Researcher: The target is a transglycosylase domain-containing protein from Bacilli, possibly just one domain of it.

Target sequence: LPILEAAAQGIFGKPAKDLTVPQAAFIAGLPQSPIVYSPYASDGTRKSDEDMVYGVERYQDVLFNMYRASFLTKEEYETYKAYDIKQDFIAPAPVMADTK

Starting minibinder: SPLSPVAAIVAAILWAVDEAVRENGDLSEETRERLEEWREAARELLEDANIDDEEEREALRELLDRAEERLRRVLRRR

Predicted structure:
Amino acid sequence: LPILEAAAQGIFGKPAKDLTVPQAAFIAGLPQSPIVYSPYASDGTRKSDEDMVYGVERYQDVLFNMYRASFLTKEEYETYKAYDIKQDFIAPAPVMADTK
Amino acid sequence: SPLSPVAAIVAAILWAVDEAVRENGDLSEETRERLEEWREAARELLEDANIDDEEEREALRELLDRAEERLRRVLRRR
Repeated sequence: LPILEAAAQGIFGKPAKDLTVPQAAFIAGLPQSPIVYSPYASDGTRKSDEDMVYGVERYQDVLFNMYRASFLTKEEYETYKAYDIKQDFIAPAPVMADTK
Repeated sequence: SPLSPVAAIVAAILWAVDEAVRENGDLSEETRERLEEWREAARELLEDANIDDEEEREALRELLDRAEERLRRVLRRR
């Protein structure tokens, strides 16, 4: 619970129960390689779009697997796959450490 | 028929945990511990949620059980 809530608050600024499906899929992909997939560099700054390529790809892999497992309809999958998840990342808090 | 938002969150986490264990034959102990923390967080969210659809609840419970069993095998052996 605490680690999921920390990710939801730190990345999207909301409680875990209020995440959208795209936001949940993004967070679900983090535990395997948090540093690689996180929106924030190790120094706490927001990654550039170029540095986010792996995180975005991981997010899309999670969506595809949910669709393959029948947790998403085809229409939902196509809608979420096209959604730019990067627009939902909140700005890093001043002097605060990254959350994951 | 789309999943409820909470069900989608739980499903995403549990599926990602299951996939990571299945596709990575040599996970570090640190990664295994992180995956278990996330599985447990998903279980807690499922327990606290008011998911109306019985079939959704059952499907998520089954996914939870599968992710738990898969992680148990990896954690006990490695």

Modeller: All structures and binding effects here are computed rather than measured, and may be mistaken.

Researcher: The binder's Ala12, in helix 1, rests against the target's Ala24 and Met66. Could Ala12 to Ile boost predicted binding?

Modeller: No, it likely reduces it. No reliable bound arrangement emerges, perhaps because a branched side chain is too bulky for this spot.

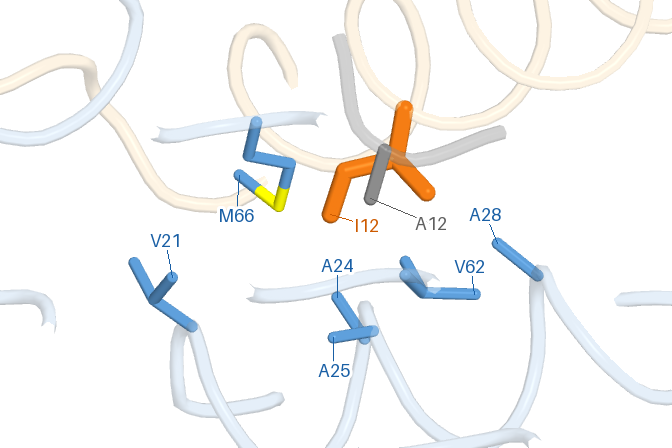
Ala12 to Ile near the target's Ala24 and Met66, with the old side chain gray, the new one orange and target residues blue. Dashes in these pictures mark polar contacts in a single prediction; a bond that most other predictions lack is treated as absent in the text.

Researcher: The binder's Pro5 grazes target Leu19, and its loop residue Asn24 grazes target Gln32. Do Pro5 to Leu and Asn24 to Lys together give better predicted affinity?

Modeller: No, about equal, so neither is kept. Leu5 meets the target's Leu4, Leu19 and Ala24, while Lys24 finds no lasting partner. The binder shifts and trades contacts elsewhere, which may cancel any gain.

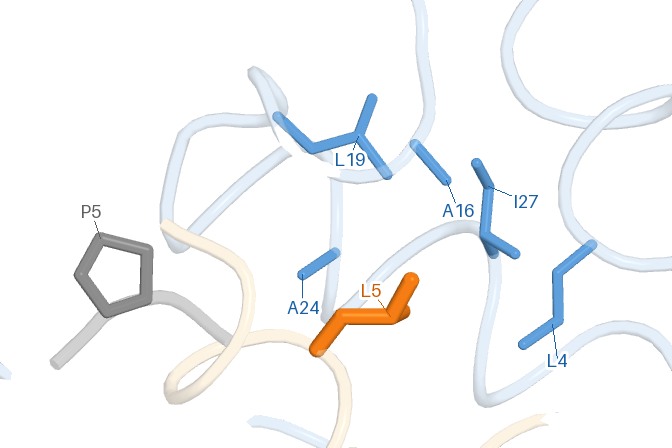
Pro5 to Leu near target Leu4, Leu19 and Ala24, with the old binder laid onto the new pose.

Researcher: Ala20, late in binder helix 1, only brushes target Gln32. Is Ala20 to Thr predicted to be affinity-enhancing, affinity-reducing or neutral?

Modeller: Affinity-enhancing in the model, and it enters the working design. Thr20 lies against Gln32 and hydrogen-bonds to target Arg58, while binder Leu35 gains contact with target Pro31. A small hydroxyl-bearing side chain seems to suit this polar patch.

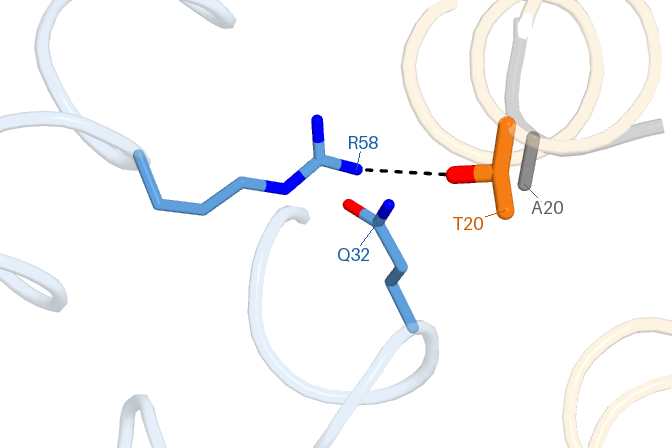
Ala20 to Thr beside target Gln32 and Arg58.

Researcher: Arg34, in binder helix 2, hydrogen-bonds to the backbone of target Pro31 and leans on Pro34. Before I order Arg34 to Lys, is it expected to hurt binding?

Modeller: Yes, predicted binding suffers, and the binder's placement becomes uncertain. Lysine keeps the charge, so arginine's reach and flat hydrogen-bonding tip probably matter.

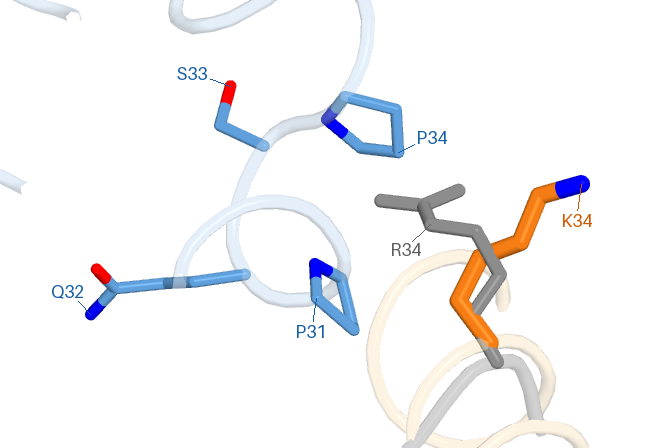
Arg34 to Lys near target Pro31 and Pro34.

Researcher: The binder's Ala16 sits against target Ala28. Could Ala16 to Tyr strengthen modelled binding?

Modeller: No, it likely weakens it greatly. The model cannot dock this mutant with confidence. The helix presumably lies too close to the target here to admit a ring.

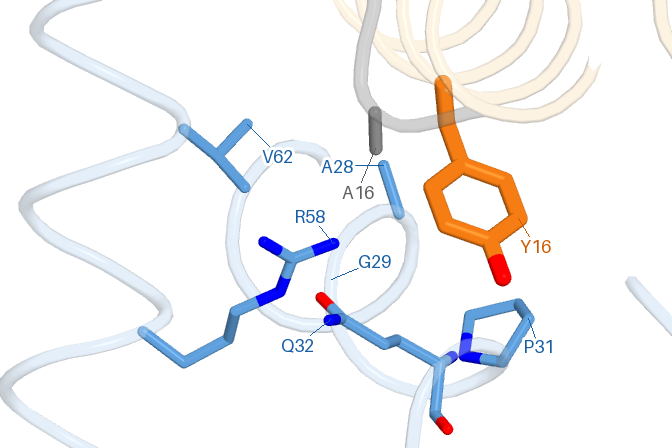
Ala16 to Tyr near target Ala28, Arg58 and Val62.

Researcher: Glu37, in binder helix 2, has only a glancing contact with target Ile3. Does Glu37 to Gly give better computed affinity than the working design has?

Modeller: No, poorer computed affinity. Gly37 still skims Ile3, so the contacts don't explain it. Glycine may loosen the helix.

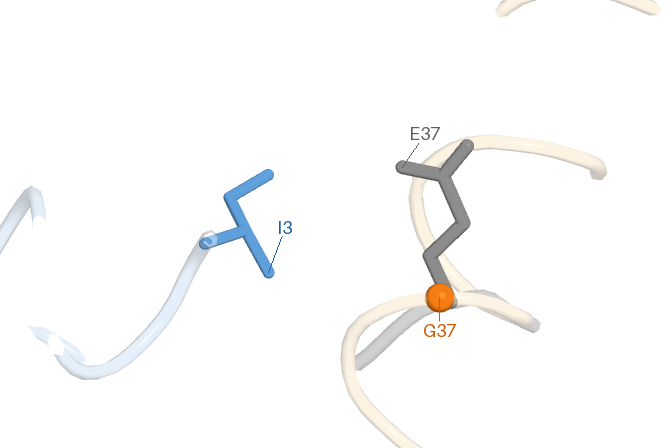
Glu37 to Gly beside target Ile3.

Researcher: The binder's Ile9 nestles against target Leu19 and Ala24. How would you classify the predicted effect of Ile9 to Trp?

Modeller: Affinity-reducing, with no dependable model of the complex. Tryptophan is hydrophobic too, but probably too large for the space isoleucine fills.

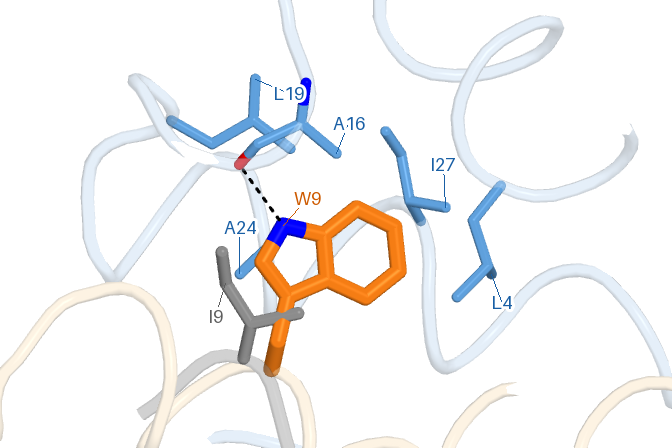
Ile9 to Trp near target Leu19 and Ala24.

Researcher: Trp15, in binder helix 1, covers the target's Asn65, Ala69 and Phe71. Before Trp15 to Gln goes on the order sheet, does it hurt predicted binding?

Modeller: No, it is actually predicted to help, and joins the working design. Of those partners Gln15 keeps only Asn65, while binder Ala12 picks up contact with target Ala24. A slimmer polar side chain may suit the asparagine and let the helix settle.

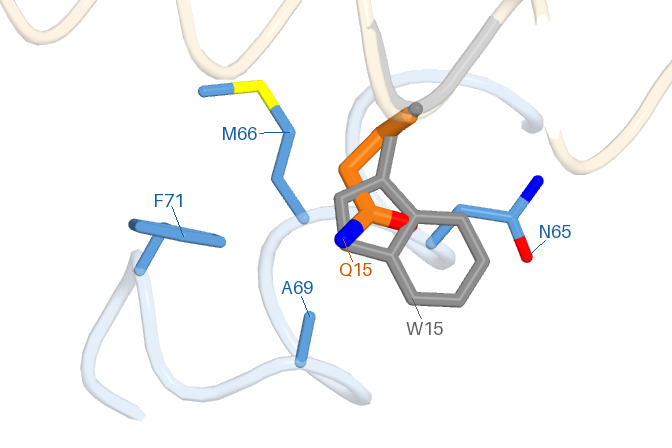
Trp15 to Gln near target Asn65, Ala69 and Phe71.

Researcher: Binder Arg34 holds the target's Pro31 backbone and Pro34, and binder Leu45 touches target Leu1. Could Arg34 to Ala with Leu45 to His boost predicted binding?

Modeller: No, binding likely drops. Ala34 loses the hydrogen bond and hardly reaches Pro31, and His45 only grazes Leu1. Either could be responsible, though the lysine mutant also suggests that arginine matters.

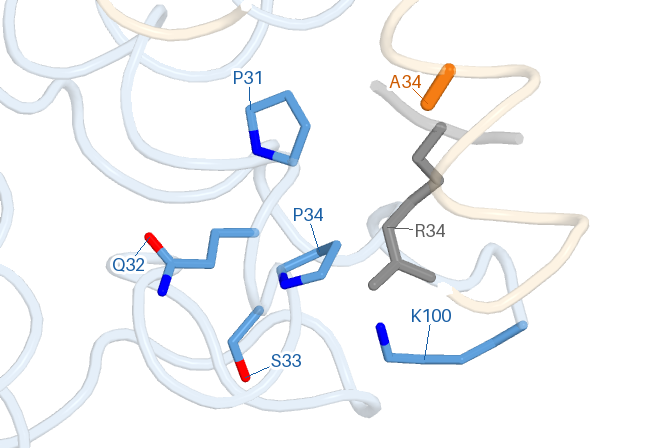
Arg34 to Ala near target Pro31 and Pro34.

Researcher: Val10, in binder helix 1, has no consistent target contact. Does Val10 to Ile improve on the working design's predicted affinity?

Modeller: No, it comes out about equal, so valine stays. Ile10 doesn't engage the target either, as might be expected of a conservative change off the interface.

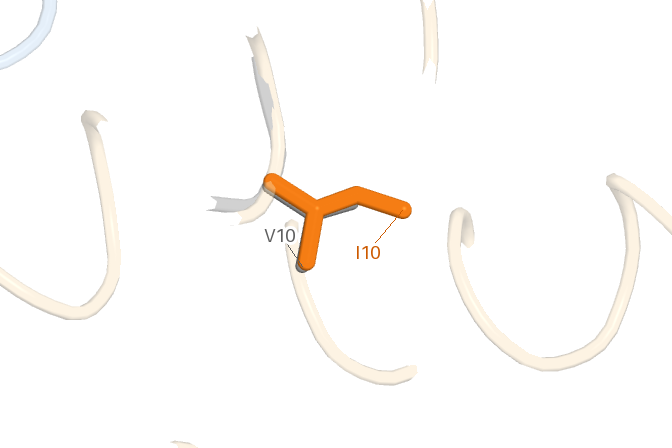
Val10 to Ile, with no target residue close enough to draw.

Researcher: In binder helix 2, Trp38 lies on the target's Ile3, Leu4, Ile27 and Pro31, while Asp48 has no regular partner there. Classify Trp38 to Val with Asp48 to Ile: enhancing, reducing or neutral in the model?

Modeller: Predicted to be affinity-reducing. Val38 retains only Pro31, which binder Arg34 now also presses against, and Ile48 stays clear of the target. Valine is probably too short to cover this hydrophobic patch, although the second replacement may contribute.

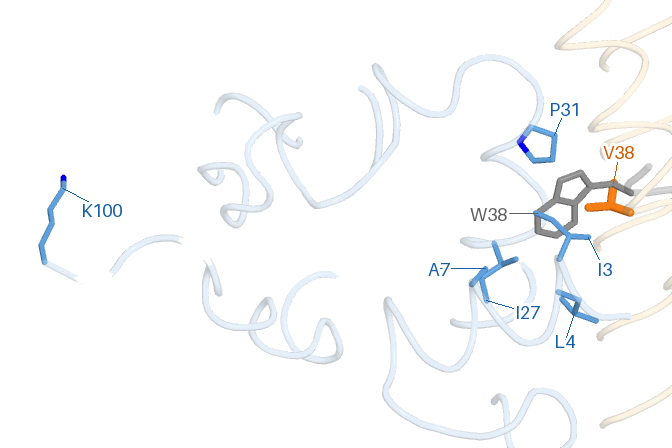
Trp38 to Val near target Ile3, Leu4, Ile27 and Pro31.

Researcher: Binder Glu37 brushes target Ile3, and Leu60, in binder helix 3, contacts target Phe71. Before I order Glu37 to Pro with Leu60 to Ile, should I expect binding to suffer?

Modeller: Yes, severely, by prediction. No trustworthy binding mode is found. Proline within a helix breaks its backbone hydrogen bonding, making it the likelier cause, but Ile60 cannot be ruled out.

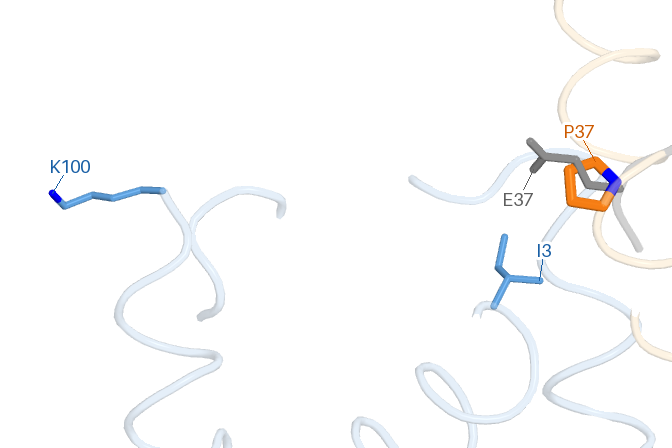
Glu37 to Pro near target Ile3.

Researcher: Back to binder Ala16, against target Ala28. Could Ala16 to Gly raise predicted binding?

Modeller: No, it likely lowers it. Gly16 loses Ala28 and just skims target Arg58. Binder Glu19 swaps its salt bridge with Arg58 for a hydrogen bond to target Asn65, and binder Trp38 leaves target Leu4. Alanine's methyl seems to fill a small space and steady the helix.

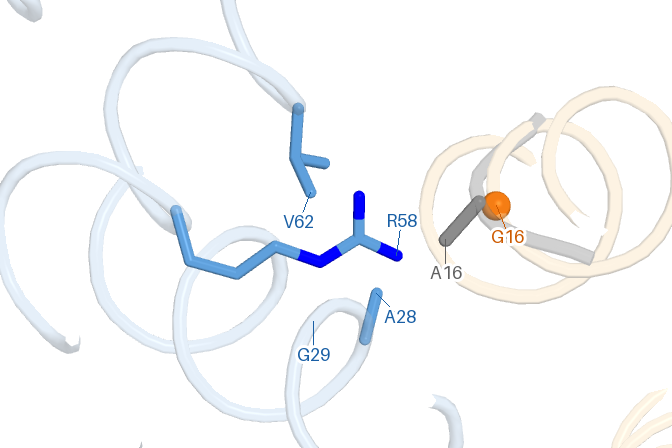
Ala16 to Gly near target Ala28 and Arg58.

Researcher: Binder Pro5 lightly touches target Lys17 and Leu19, and binder Glu44 grazes target Leu1. Do Pro5 to Gln and Glu44 to Gln beat the working design's predicted affinity?

Modeller: Yes, predicted affinity is better, and both are carried forward. Gln5 hydrogen-bonds to the backbone of the target's Asp18 and Leu19 and rests on Leu19, while Gln44 still only grazes Leu1. An amide meeting exposed backbone is a plausible explanation, but neither replacement is tested alone.

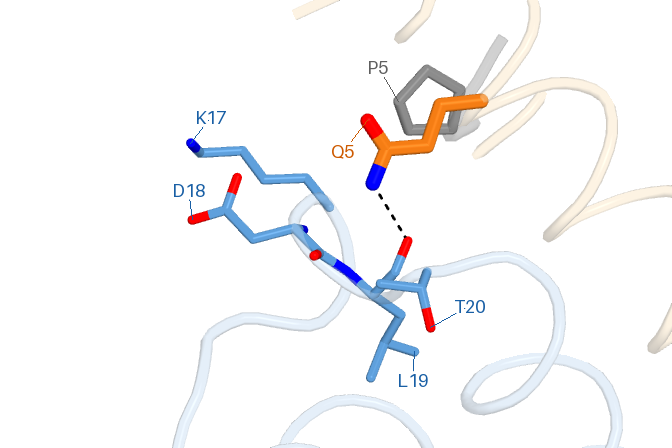
Pro5 to Gln beside target Asp18 and Leu19.

Researcher: Binder Glu19 lies against target Asn65, and binder Leu45 now just brushes target Leu1 and Leu4. Which predicted class does Glu19 to Arg with Leu45 to Tyr fall into?

Modeller: Strongly affinity-reducing. Tyr45 reaches the target's Leu1, Leu4 and Ala16 and hydrogen-bonds to its Glu5. Arg19 keeps Asn65 but brings positive charge near target Arg68. That repulsion may outweigh the added contacts, though the two effects aren't separated.

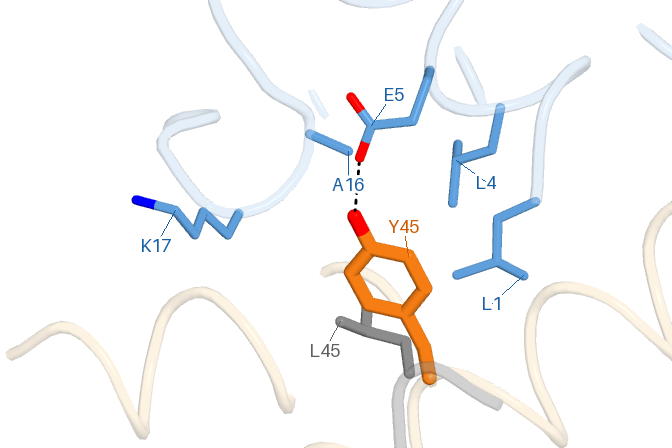
Leu45 to Tyr near target Leu1, Leu4, Glu5 and Ala16.

Researcher: Binder Ala16 rests on target Ala28, and binder Glu37 skims target Ile3. Before I list Ala16 to Asp with Glu37 to Asp for ordering, do they hurt modelled binding?

Modeller: Yes, predicted binding suffers badly. Asp16 meets target Gln32 and forms a salt bridge with Arg58, while Asp37 loses touch with the target. The binder shifts, Gln5 changes backbone partners, and Ile9 leaves target Leu19. A charge may fit poorly where alanine sat, and aspartate is a weak helix former at either position.

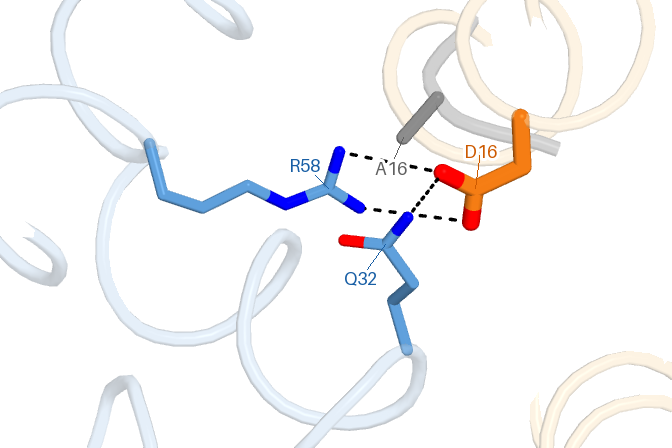
Ala16 to Asp near target Gln32 and Arg58, with the old binder laid onto the new pose.

Researcher: Binder Trp38 currently contacts target Ile3, Ile27 and Pro31. Could Trp38 to Phe boost predicted binding?

Modeller: Yes, likely by a large margin, and it is kept. Phe38 holds those partners and adds target Leu4 and Ala28. The binder's Leu35, Ala41 and Leu45 gain target Pro31, Leu4 and Lys17 respectively, although Gln5 loses its bond to Asp18 and Leu60 leaves Phe71. Phenylalanine seems to fit more snugly than tryptophan while covering what valine cannot.

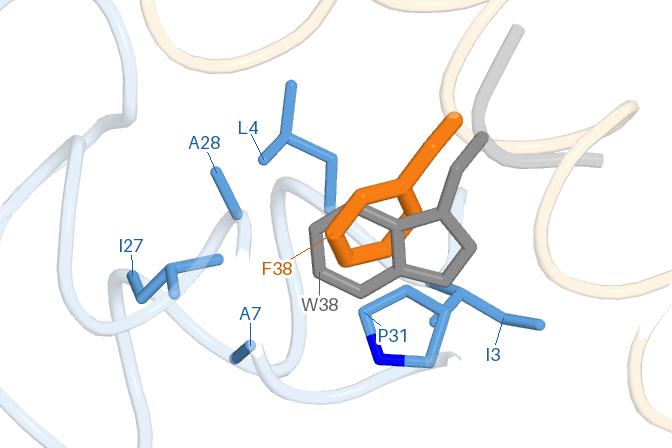
Trp38 to Phe among target Ile3, Leu4, Ile27, Ala28 and Pro31.

Researcher: Which design comes out best overall?

Modeller: That last mutant, carrying Pro5 to Gln, Trp15 to Gln, Ala20 to Thr, Trp38 to Phe and Glu44 to Gln. It is predicted to bind far better than the starting design, with a confidently modelled interface.

Final sequence: SPLSQVAAIVAAILQAVDETVRENGDLSEETRERLEEFREAARQLLEDANIDDEEEREALRELLDRAEERLRRVLRRR

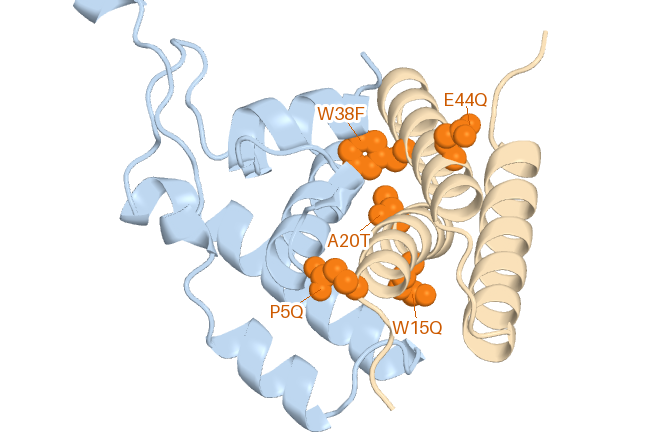
The final complex, with the target pale blue, the binder pale orange and side chains that differ from the start as orange spheres.

Researcher: What does this target want from a binder?

Modeller: The predictions favor a closely fitting hydrophobic center. On binder helix 1, that means Ile9 against target Leu19 and Ala24, Ala12 against Ala24 and Met66, and Ala16 against Ala28 and Val62. On helix 2, they favor Phe38 over the target patch of Ile3, Leu4, Ile27, Ala28 and Pro31.

Around that center they favor polar side chains: binder Thr20 and Glu19 at target Arg58, Gln15 beside Asn65, Arg34 at the Pro31 backbone, and probably Gln5 at the Leu19 backbone.

They argue against extra bulk at binder positions 9, 12 and 16, and glycine at 16 or 37. Less certainly, since these come from paired replacements, they disfavor aspartate at 16 or 37, proline at 37, a short side chain at 38 and positive charge at 19. Added contacts alone do not ensure better predicted binding.